Swapping residues in an antibody Fv against a four helix bundle protein

The target, a four helix bundle protein from the Microgenomates group: MISTKQRLEDRLPILLRSVVRLCKKYQTELIAKRIIPQLVASIGSIGANYQEATAAMSKKDFVKCLKIARKEARESIIWLEGMDELSDGADKQIPEITQEVKEVSYILTSIISKTES

The starting Fv, numbered sequentially along its heavy (H:) and light (L:) chains: VH: EVQLQESGPSLVKPSQTLSLTCSVTGDSRRIRLLSWIRKFPGNKLEYMGYIFFNLFDFYHPSLKSRISITRDTSKNQHYLQLSSVTTEDTATYYCANASSSYWGEGTLVTVSA VL: DIVLTQSPATLSVTPGDSVSLSCRASQSVSKYLHWYQQKSHESPRLLIKYTSKRASGIPSRFSGSGSGTDFTLSINSVETEDFGMYFCQQRKQPPVTFGGGTKLEIK

Predicted complex (target, then binder):
Amino acid sequence: MISTKQRLEDRLPILLRSVVRLCKKYQTELIAKRIIPQLVASIGSIGANYQEATAAMSKKDFVKCLKIARKEARESIIWLEGMDELSDGADKQIPEITQEVKEVSYILTSIISKTES
Amino acid sequence: EVQLQESGPSLVKPSQTLSLTCSVTGDSRRIRLLSWIRKFPGNKLEYMGYIFFNLFDFYHPSLKSRISITRDTSKNQHYLQLSSVTTEDTATYYCANASSSYWGEGTLVTVSA
Amino acid sequence: DIVLTQSPATLSVTPGDSVSLSCRASQSVSKYLHWYQQKSHESPRLLIKYTSKRASGIPSRFSGSGSGTDFTLSINSVETEDFGMYFCQQRKQPPVTFGGGTKLEIK
């Protein structure tokens, strides 16, 4: 339970797969069709920016990439809340995914703080 | 629990703009997507459109040139504006959440000279 | 636009009867067909979502079935509080549309 960086590398692909599976359940629902592309894009961008951060050549670029990943995590929560409203809170997969995104955001915040201190 | 309540004038003159407010009370964080629906005399229902946050909306194609749905997060209110009304816009207007599991009480609007 | 045709327009029954209300779509709506009840002087109430899933608090005497273009709302043993209007709604394709309604009335 120790390497925050190692756990994010493993968790982000799992998170994306979970979101894709959730979205397939709603893929032809009228309102969900408007939300799904945004949600998938924002979740995918968390992983993409985290991966870019691991290849950063400077501390400044590393922090920049993590801040972008955190911004994408926060955006994805908005889309997940929209999906939760459509289901009237009856799809328990949605709050589980939302909680994982919140934890990812907290981990990113912690890494940023430690790096900037 | 979420409660929705429509308010606004019950009588509007032709060619004017109909303006209605949907007030959200209770767990207002659950209402990020709000719809407007109207019921004409004769029991015909029409889904007018929705707004999601202030990010995107959808309007019924027949209303698109005349309708605006907006939101004020600080007041927990959503607004419907329908311009250039005619007597054919006489209806009971409802607001509802995304799934339409919660509806307001409805407000009858009569368009008459 | 997807047209939803409900039949019959009026259904007269005695409490205790079992009934079926029909909704036919002009093209496939997959499972995105919902049912609402509206009693006199009340707002519509969501009964069935996604063809067959009862909304919260809806008695088990209400059930939905169908797929594609043909859908049925069934009420097993109608109770006196069930009389009123019933509307189907599709959310497969914009614009969202409703059927014309079926009035369930006491015989």

All structures and effects described here were computed by a predictive model, not measured, and real binding may differ.

Step 1. The swap H:p.Phe56His replaced a CDR-H2 ring that lay against the target's Arg34, Ile35 and Trp79 (unprefixed residues always belong to the target). Predicted affinity rose, and this design became the parent, the best so far and the base for further swaps. The histidine made no lasting contact, but H:Leu55 reached Arg34 and Ile35, and H:Phe53 reached Trp79. Withdrawing the hydrophobic ring may have let these neighbors settle in.

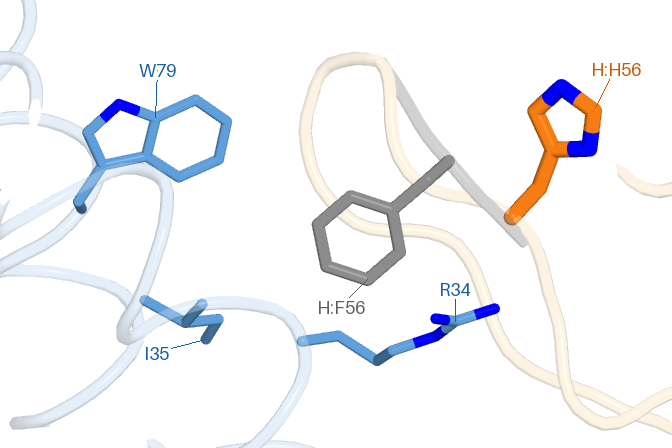
H:p.Phe56His near target Arg34, Ile35 and Trp79, with the old side chain gray, the new one orange and target residues blue. Here and below, any dashes link polar atoms that lie close in one sampled model; the description keeps to bonds found in a majority of the models.

Step 2. In CDR-L3, L:p.Pro94Leu changed a proline resting on Leu30. The design ranked worse and was dropped. Leucine touched both Leu30 and Arg34, but the contacts just gained by H:Phe53 and H:Leu55 disappeared. A larger hydrophobic group here may have displaced CDR-H2.

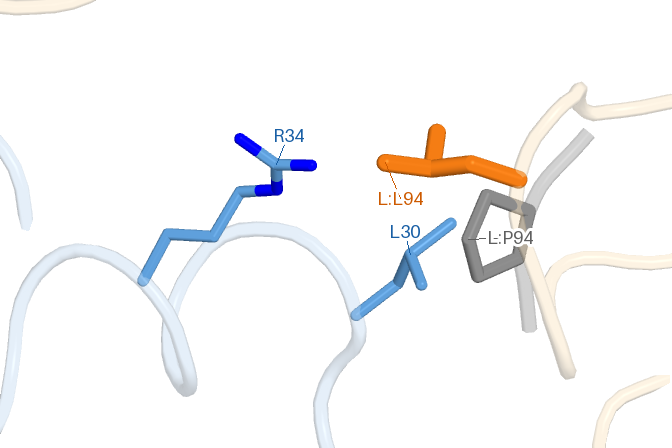
L:p.Pro94Leu with target Leu30 and Arg34.

Step 3. H:p.Tyr50Ile, H:p.Asp57Ser, H:p.Ser101Ile and L:p.Tyr32His came together. The old residues had, respectively, touched Ile31, formed a salt bridge with Arg34, hydrogen-bonded to Asp88, and lain against Thr28 and Glu29. Predicted affinity fell sharply, so the parent stayed. H:Ile50 and L:His32 kept their partners, but the salt bridge vanished and H:Phe52 left Ile78 and Gly82. H:Ile101 set a nonpolar group against charged Asp88, plausibly one of several costs.

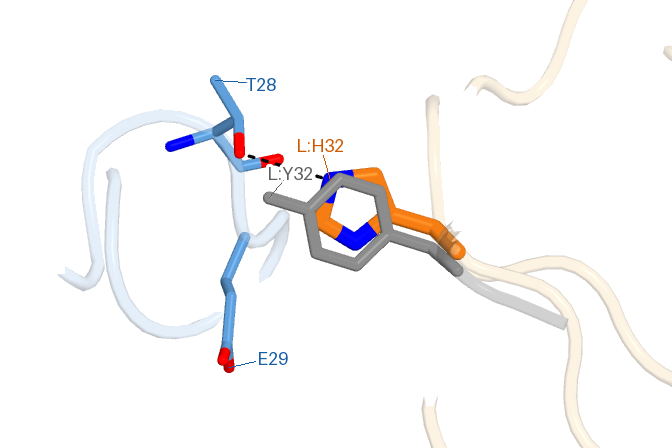
L:p.Tyr32His with target Thr28 and Glu29.

Step 4. H:p.Ile31Val changed a residue grazing Glu85, H:p.Asp57Phe the salt-bridge partner of Arg34, and H:p.Phe58Leu a ring spanning Leu30, Ile31 and Arg34. The set was predicted to be deleterious and was discarded. H:Val31 still grazed Glu85, H:Phe57 only brushed Arg34, and H:Leu58 reached just Leu30. Losing charge pairing and packing at once may have been the cause.

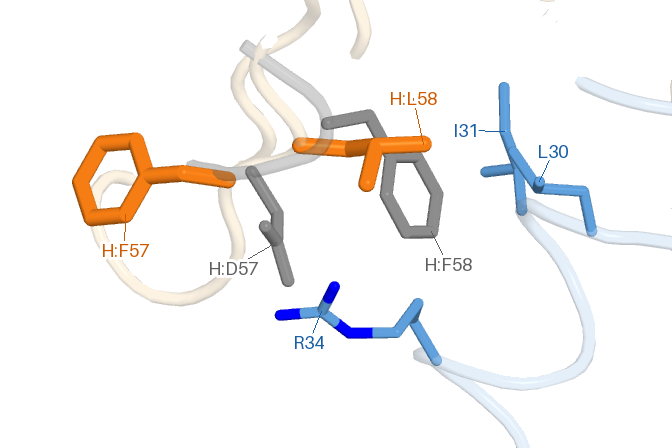
H:p.Phe58Leu and H:p.Asp57Phe with target Leu30, Ile31 and Arg34.

Step 5. This step combined H:p.Phe52Ser, H:p.Phe53Tyr, H:p.Phe58Ile and L:p.Tyr50Ser. H:Phe52 had covered Ile35, Ile78, Trp79 and Gly82, H:Phe53 had touched Ile78 and Trp79, H:Phe58 had spanned Leu30, Ile31 and Arg34, and L:Tyr50 had hydrogen-bonded to Glu29. The design ranked far worse and was rejected. The Fv shifted, with H:Tyr53 bonding to Glu85, L:Ser50 bonding to Thr28 and H:Ile58 keeping only Arg34. H:Ser52 lost contact altogether, probably being too small and polar for that hydrophobic patch.

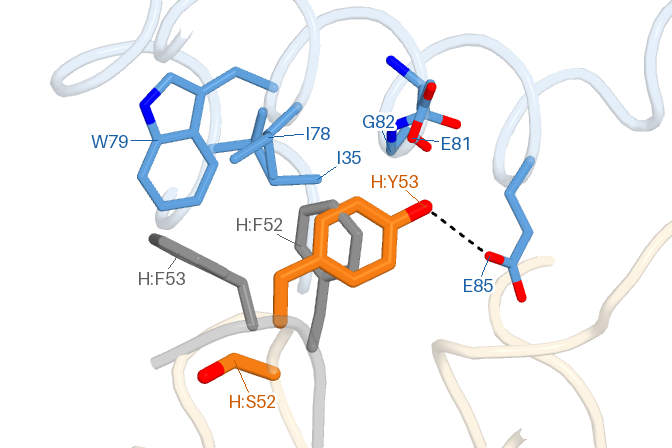
H:p.Phe53Tyr and H:p.Phe52Ser with target Ile35, Ile78, Trp79, Glu81, Gly82 and Glu85.

Step 6. H:p.Arg32Gly, in CDR-H1, changed a residue bonded to Glu81 and Glu85. With it came H:p.Asn54Lys at the edge of Trp79, H:p.Leu55Val over Arg34, Ile35 and Trp79, and L:p.Tyr50Asn beside Glu29. Predicted affinity fell, leaving the parent in place. H:Lys54 found a salt bridge with Glu75, but H:Val55 kept only Trp79 and the bonds from H:Arg32 and L:Tyr50 were gone. One new charge pair apparently could not cover those losses.

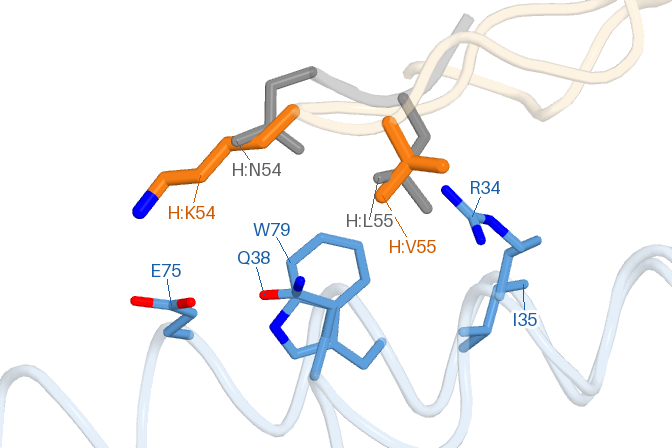
H:p.Leu55Val and H:p.Asn54Lys with target Arg34, Ile35, Gln38, Glu75 and Trp79.

Step 7. H:p.Arg32Lys, H:p.Phe52Leu, H:p.Leu55Asn and H:p.Asn97Arg altered the partner of Glu81, two hydrophobic residues against Ile35 and Trp79, and a residue skimming Asp88. The combination was predicted to be strongly deleterious and was abandoned. The model could not place this Fv reliably, so no contacts were available to explain the drop.

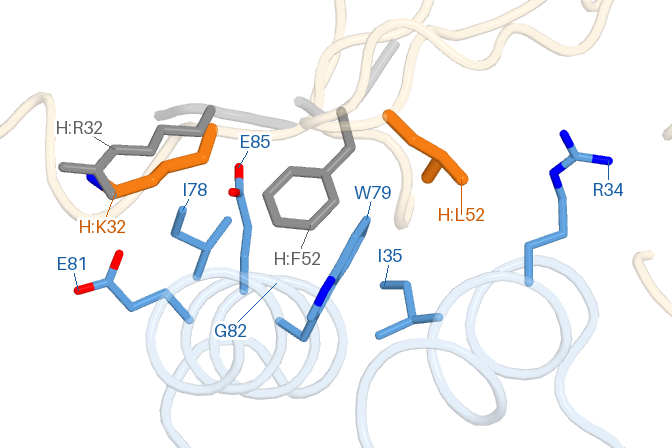
H:p.Phe52Leu and H:p.Arg32Lys with target Arg34, Ile35, Ile78, Trp79, Glu81, Gly82 and Glu85.

Step 8. H:p.Leu33Ile changed a residue touching Ile31 and Leu86, with a backbone bond to Glu85. In CDR-H3, H:p.Ala98Gly removed a methyl group against Glu85 and Leu86, and H:p.Ser101Arg replaced a hydrogen-bond partner of Asp88. This design ranked better and took over as the parent. H:Ile33 added packing against Gly82 and Glu85, the H:Gly98 backbone bonded to Glu85, and H:Arg101 formed a salt bridge with Asp88. A closer fit and complementary charge probably helped, though no swap was tested alone.

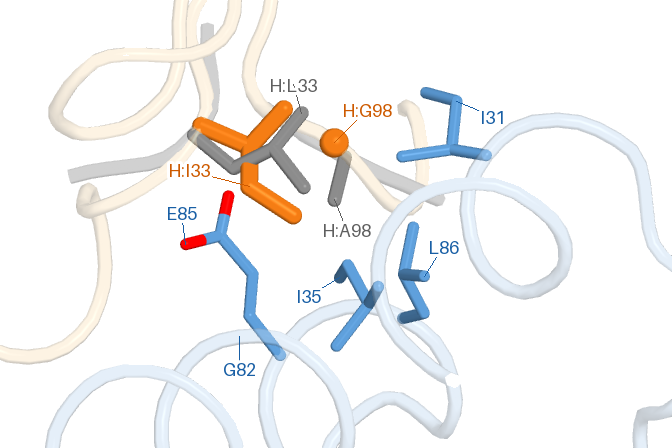
H:p.Leu33Ile and H:p.Ala98Gly with target Ile31, Ile35, Gly82, Glu85 and Leu86.

Step 9. L:p.Gln93Gly removed a CDR-L3 side chain at the fringe of Leu30. The swap was predicted to be neutral and was not retained. Glycine skimmed Leu30 just as lightly, suggesting that the glutamine had contributed little.

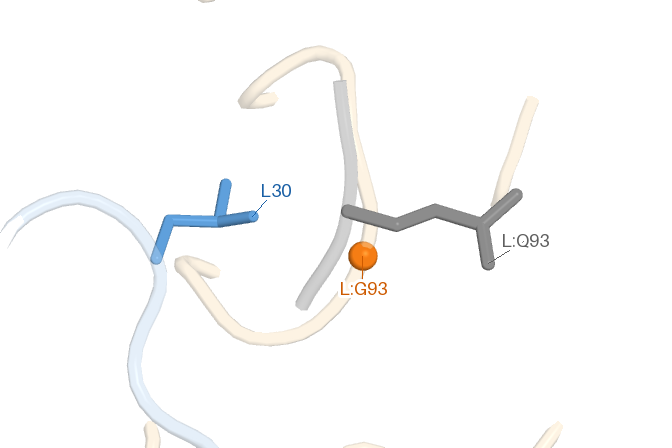
L:p.Gln93Gly with target Leu30.

Step 10. H:p.Asp57Thr and H:p.Phe58Asp moved the negative charge facing Arg34 along by one position, replacing the ring on Leu30, Ile31 and Arg34. L:p.Lys92Gly changed a residue grazing Thr28 and Leu30. Predicted affinity fell, and the parent was kept. H:Asp58 took over the salt bridge, but the ring's packing was lost, H:Phe53 left Trp79, and L:Gly92 grazed only Thr28. The contacts did not single out a cause.

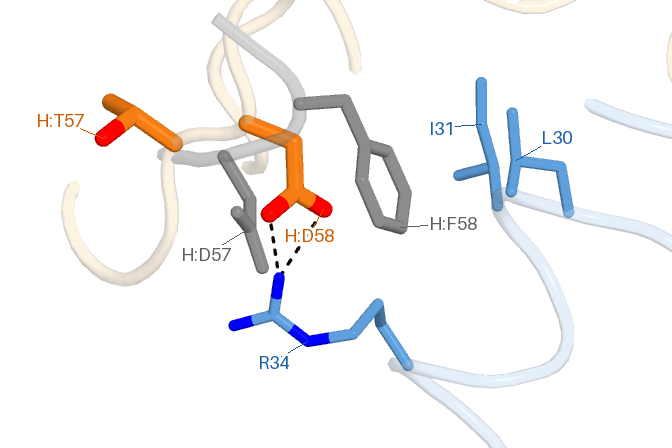
H:p.Phe58Asp and H:p.Asp57Thr with target Leu30, Ile31 and Arg34.

Step 11. H:p.Tyr50Val, H:p.Asn54Ala and H:p.Leu55Val shortened residues touching Ile31, the edge of Trp79, and both Arg34 and Trp79, respectively. L:p.Lys49His changed a framework lysine salt-bridged to Asp88. The design ranked worse and was set aside. H:Val50 still met Ile31, but H:Ala54 and H:Val55 lost contact, and H:Phe52 slid off Ile35, Ile78 and Trp79. Histidine, usually uncharged, merely rested against Asp88, so weaker charge pairing may have contributed.

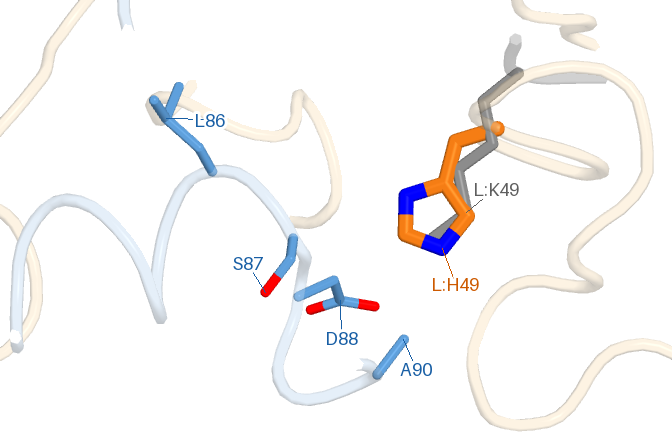
L:p.Lys49His with target Leu86, Ser87, Asp88 and Ala90.

Step 12. H:p.Leu55Gly removed the side chain against Arg34 and Trp79, while L:p.Lys31Ser and L:p.Pro95Thr changed residues with no persistent contact. Predicted affinity held level, and the parent remained. Of the three new residues, only L:Thr95 touched the target, brushing Leu30. H:Phe52 moved from Ile78, Trp79 and Gly82 to Ile31, while H:Arg32 picked up Ile78 and Gly82, perhaps in compensation.

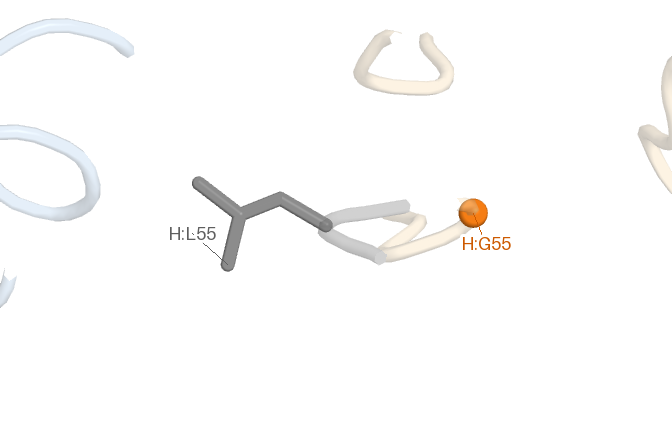
H:p.Leu55Gly, with the old binder overlaid on the new pose and no target residue near enough to draw.

Step 13. H:p.Phe58Asp was tried alone, again replacing the ring on Leu30, Ile31 and Arg34. It was predicted to be neutral and was not adopted. The aspartate only skimmed Arg34, and H:Asp57 lost its salt bridge, but H:Tyr50 and the H:His56 backbone hydrogen-bonded to that arginine. The ring therefore seemed dispensable, implying that the fall in step 10 involved the other swaps.

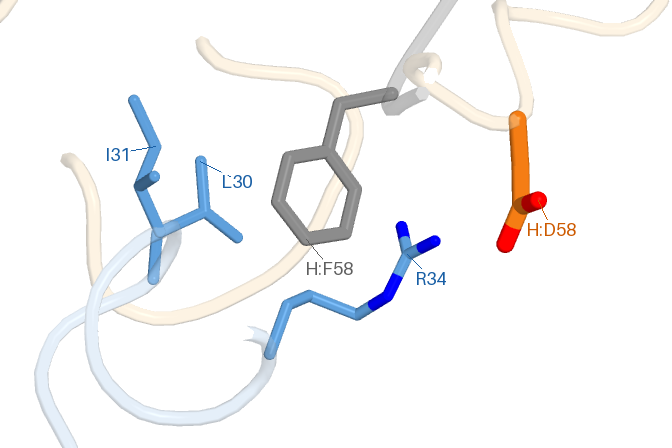
H:p.Phe58Asp with target Leu30, Ile31 and Arg34.

Step 14. H:p.Phe53Ser, H:p.Asp57Ala and L:p.Gln93Gly trimmed a ring on Ile78 and Trp79, the partner of Arg34, and a residue grazing Leu30. The design ranked about level with the parent, which stayed. H:Ser53 brushed Ile78, H:Ala57 lost contact and L:Gly93 still grazed Leu30. H:Arg32 again reached Ile78 and Gly82. Neither this ring nor the Arg34 salt bridge appeared essential.

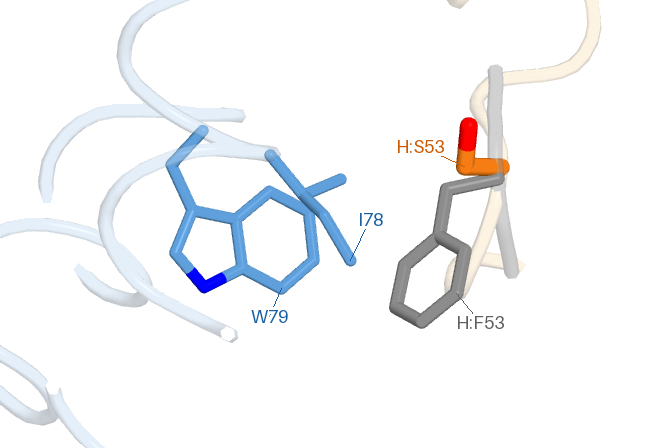
H:p.Phe53Ser with target Ile78 and Trp79.

Step 15. L:p.Val96Ile enlarged a CDR-L3 residue that only just reached Leu30. Predicted affinity was essentially unchanged, so the swap was not kept. Isoleucine sat more fully against Leu30, but one extra carbon probably buried too little surface to matter.

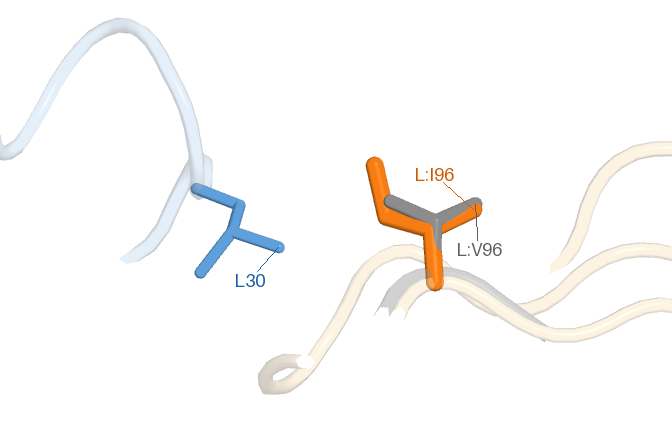
L:p.Val96Ile with target Leu30.

Step 16. H:p.Phe53Lys replaced the ring on Ile78 and Trp79. It came with L:p.Gln93Gly, L:p.Pro94Glu and L:p.Pro95Ser, at residues that respectively grazed Leu30, rested on it and made no lasting contact. The set was predicted to be beneficial and became the parent. The long lysine side chain kept both contacts, and all three light-chain residues skimmed Leu30. H:Ser99, L:Tyr32 and L:Lys49 gained hydrogen bonds to the backbones of Glu85, Lys25 and Asp88. A more flexible CDR-L3 may have let the Fv settle, though the credit could not be divided.

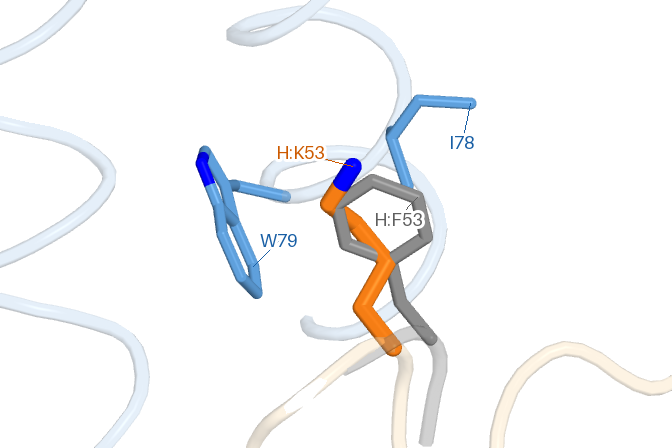
H:p.Phe53Lys with target Ile78 and Trp79.

Step 17. H:p.Asp57Thr and H:p.Phe58Asp returned, replacing the partner of Arg34 and a ring now touching only Leu30. L:p.Lys92Phe joined them at the margin of Thr28 and Leu30. Predicted affinity fell, and the parent stood. H:Asp58 paired with Arg34, H:Thr57 lost contact, and L:Phe92 lay against Thr28. H:Lys53 left Ile78 and Trp79, and H:Phe52 left Ile78, so a rearranged CDR-H2 may have been responsible.

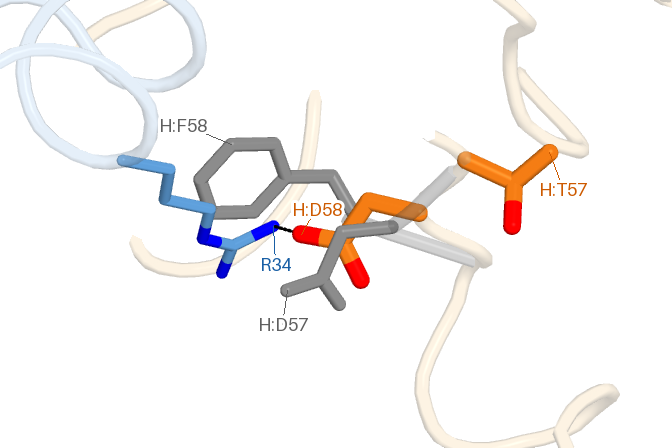
H:p.Phe58Asp and H:p.Asp57Thr with target Arg34, the old binder overlaid on the new pose.

The best design overall came from step 16 and also carried the swaps from steps 1 and 8. It ranked far better than the starting Fv, and its interface was predicted with confidence.

Its sequence: VH: EVQLQESGPSLVKPSQTLSLTCSVTGDSRRIRILSWIRKFPGNKLEYMGYIFKNLHDFYHPSLKSRISITRDTSKNQHYLQLSSVTTEDTATYYCANGSSRYWGEGTLVTVSA VL: DIVLTQSPATLSVTPGDSVSLSCRASQSVSKYLHWYQQKSHESPRLLIKYTSKRASGIPSRFSGSGSGTDFTLSINSVETEDFGMYFCQQRKGESVTFGGGTKLEIK

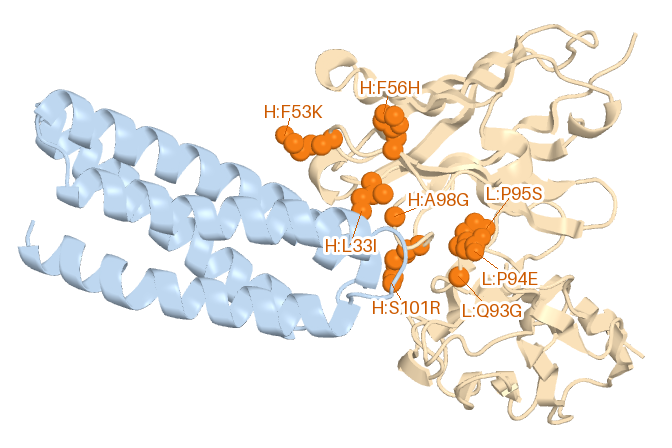
The final complex, with the target pale blue, the binder pale orange and the side chains that differ from the start as orange spheres.

On the target's acidic surface, the predictions favored positive charges and hydrogen-bond donors: H:Arg32 at Glu81, H:Arg101 and L:Lys49 at Asp88, and L:Arg91 and L:Tyr50 at Glu29. Around Glu85 and Leu86, they favored a close fit from hydrophobic H:Ile33 and tiny H:Gly98, both bonding to Glu85 through their backbones. The hydrophobic surface suited aromatic rings, with H:Phe52 on Ile35, Ile78, Trp79 and Gly82, and H:Tyr50 on Ile31.

Every design that replaced H:Arg32, H:Tyr50, H:Phe52, L:Lys49 or L:Tyr50 ranked worse, which argued for keeping them, although each was only changed alongside other swaps. H:Phe53, H:Leu55, H:Asp57 and H:Phe58 were more forgiving, each being replaced at least once without a predicted loss. Single swaps favored histidine over phenylalanine at H:56 and argued against leucine at L:94, where glutamate belonged to the best design. The predictions also disfavored moving the aspartate from H:57 to H:58 while replacing L:Lys92, and gave no reward for simply adding contact with Leu30.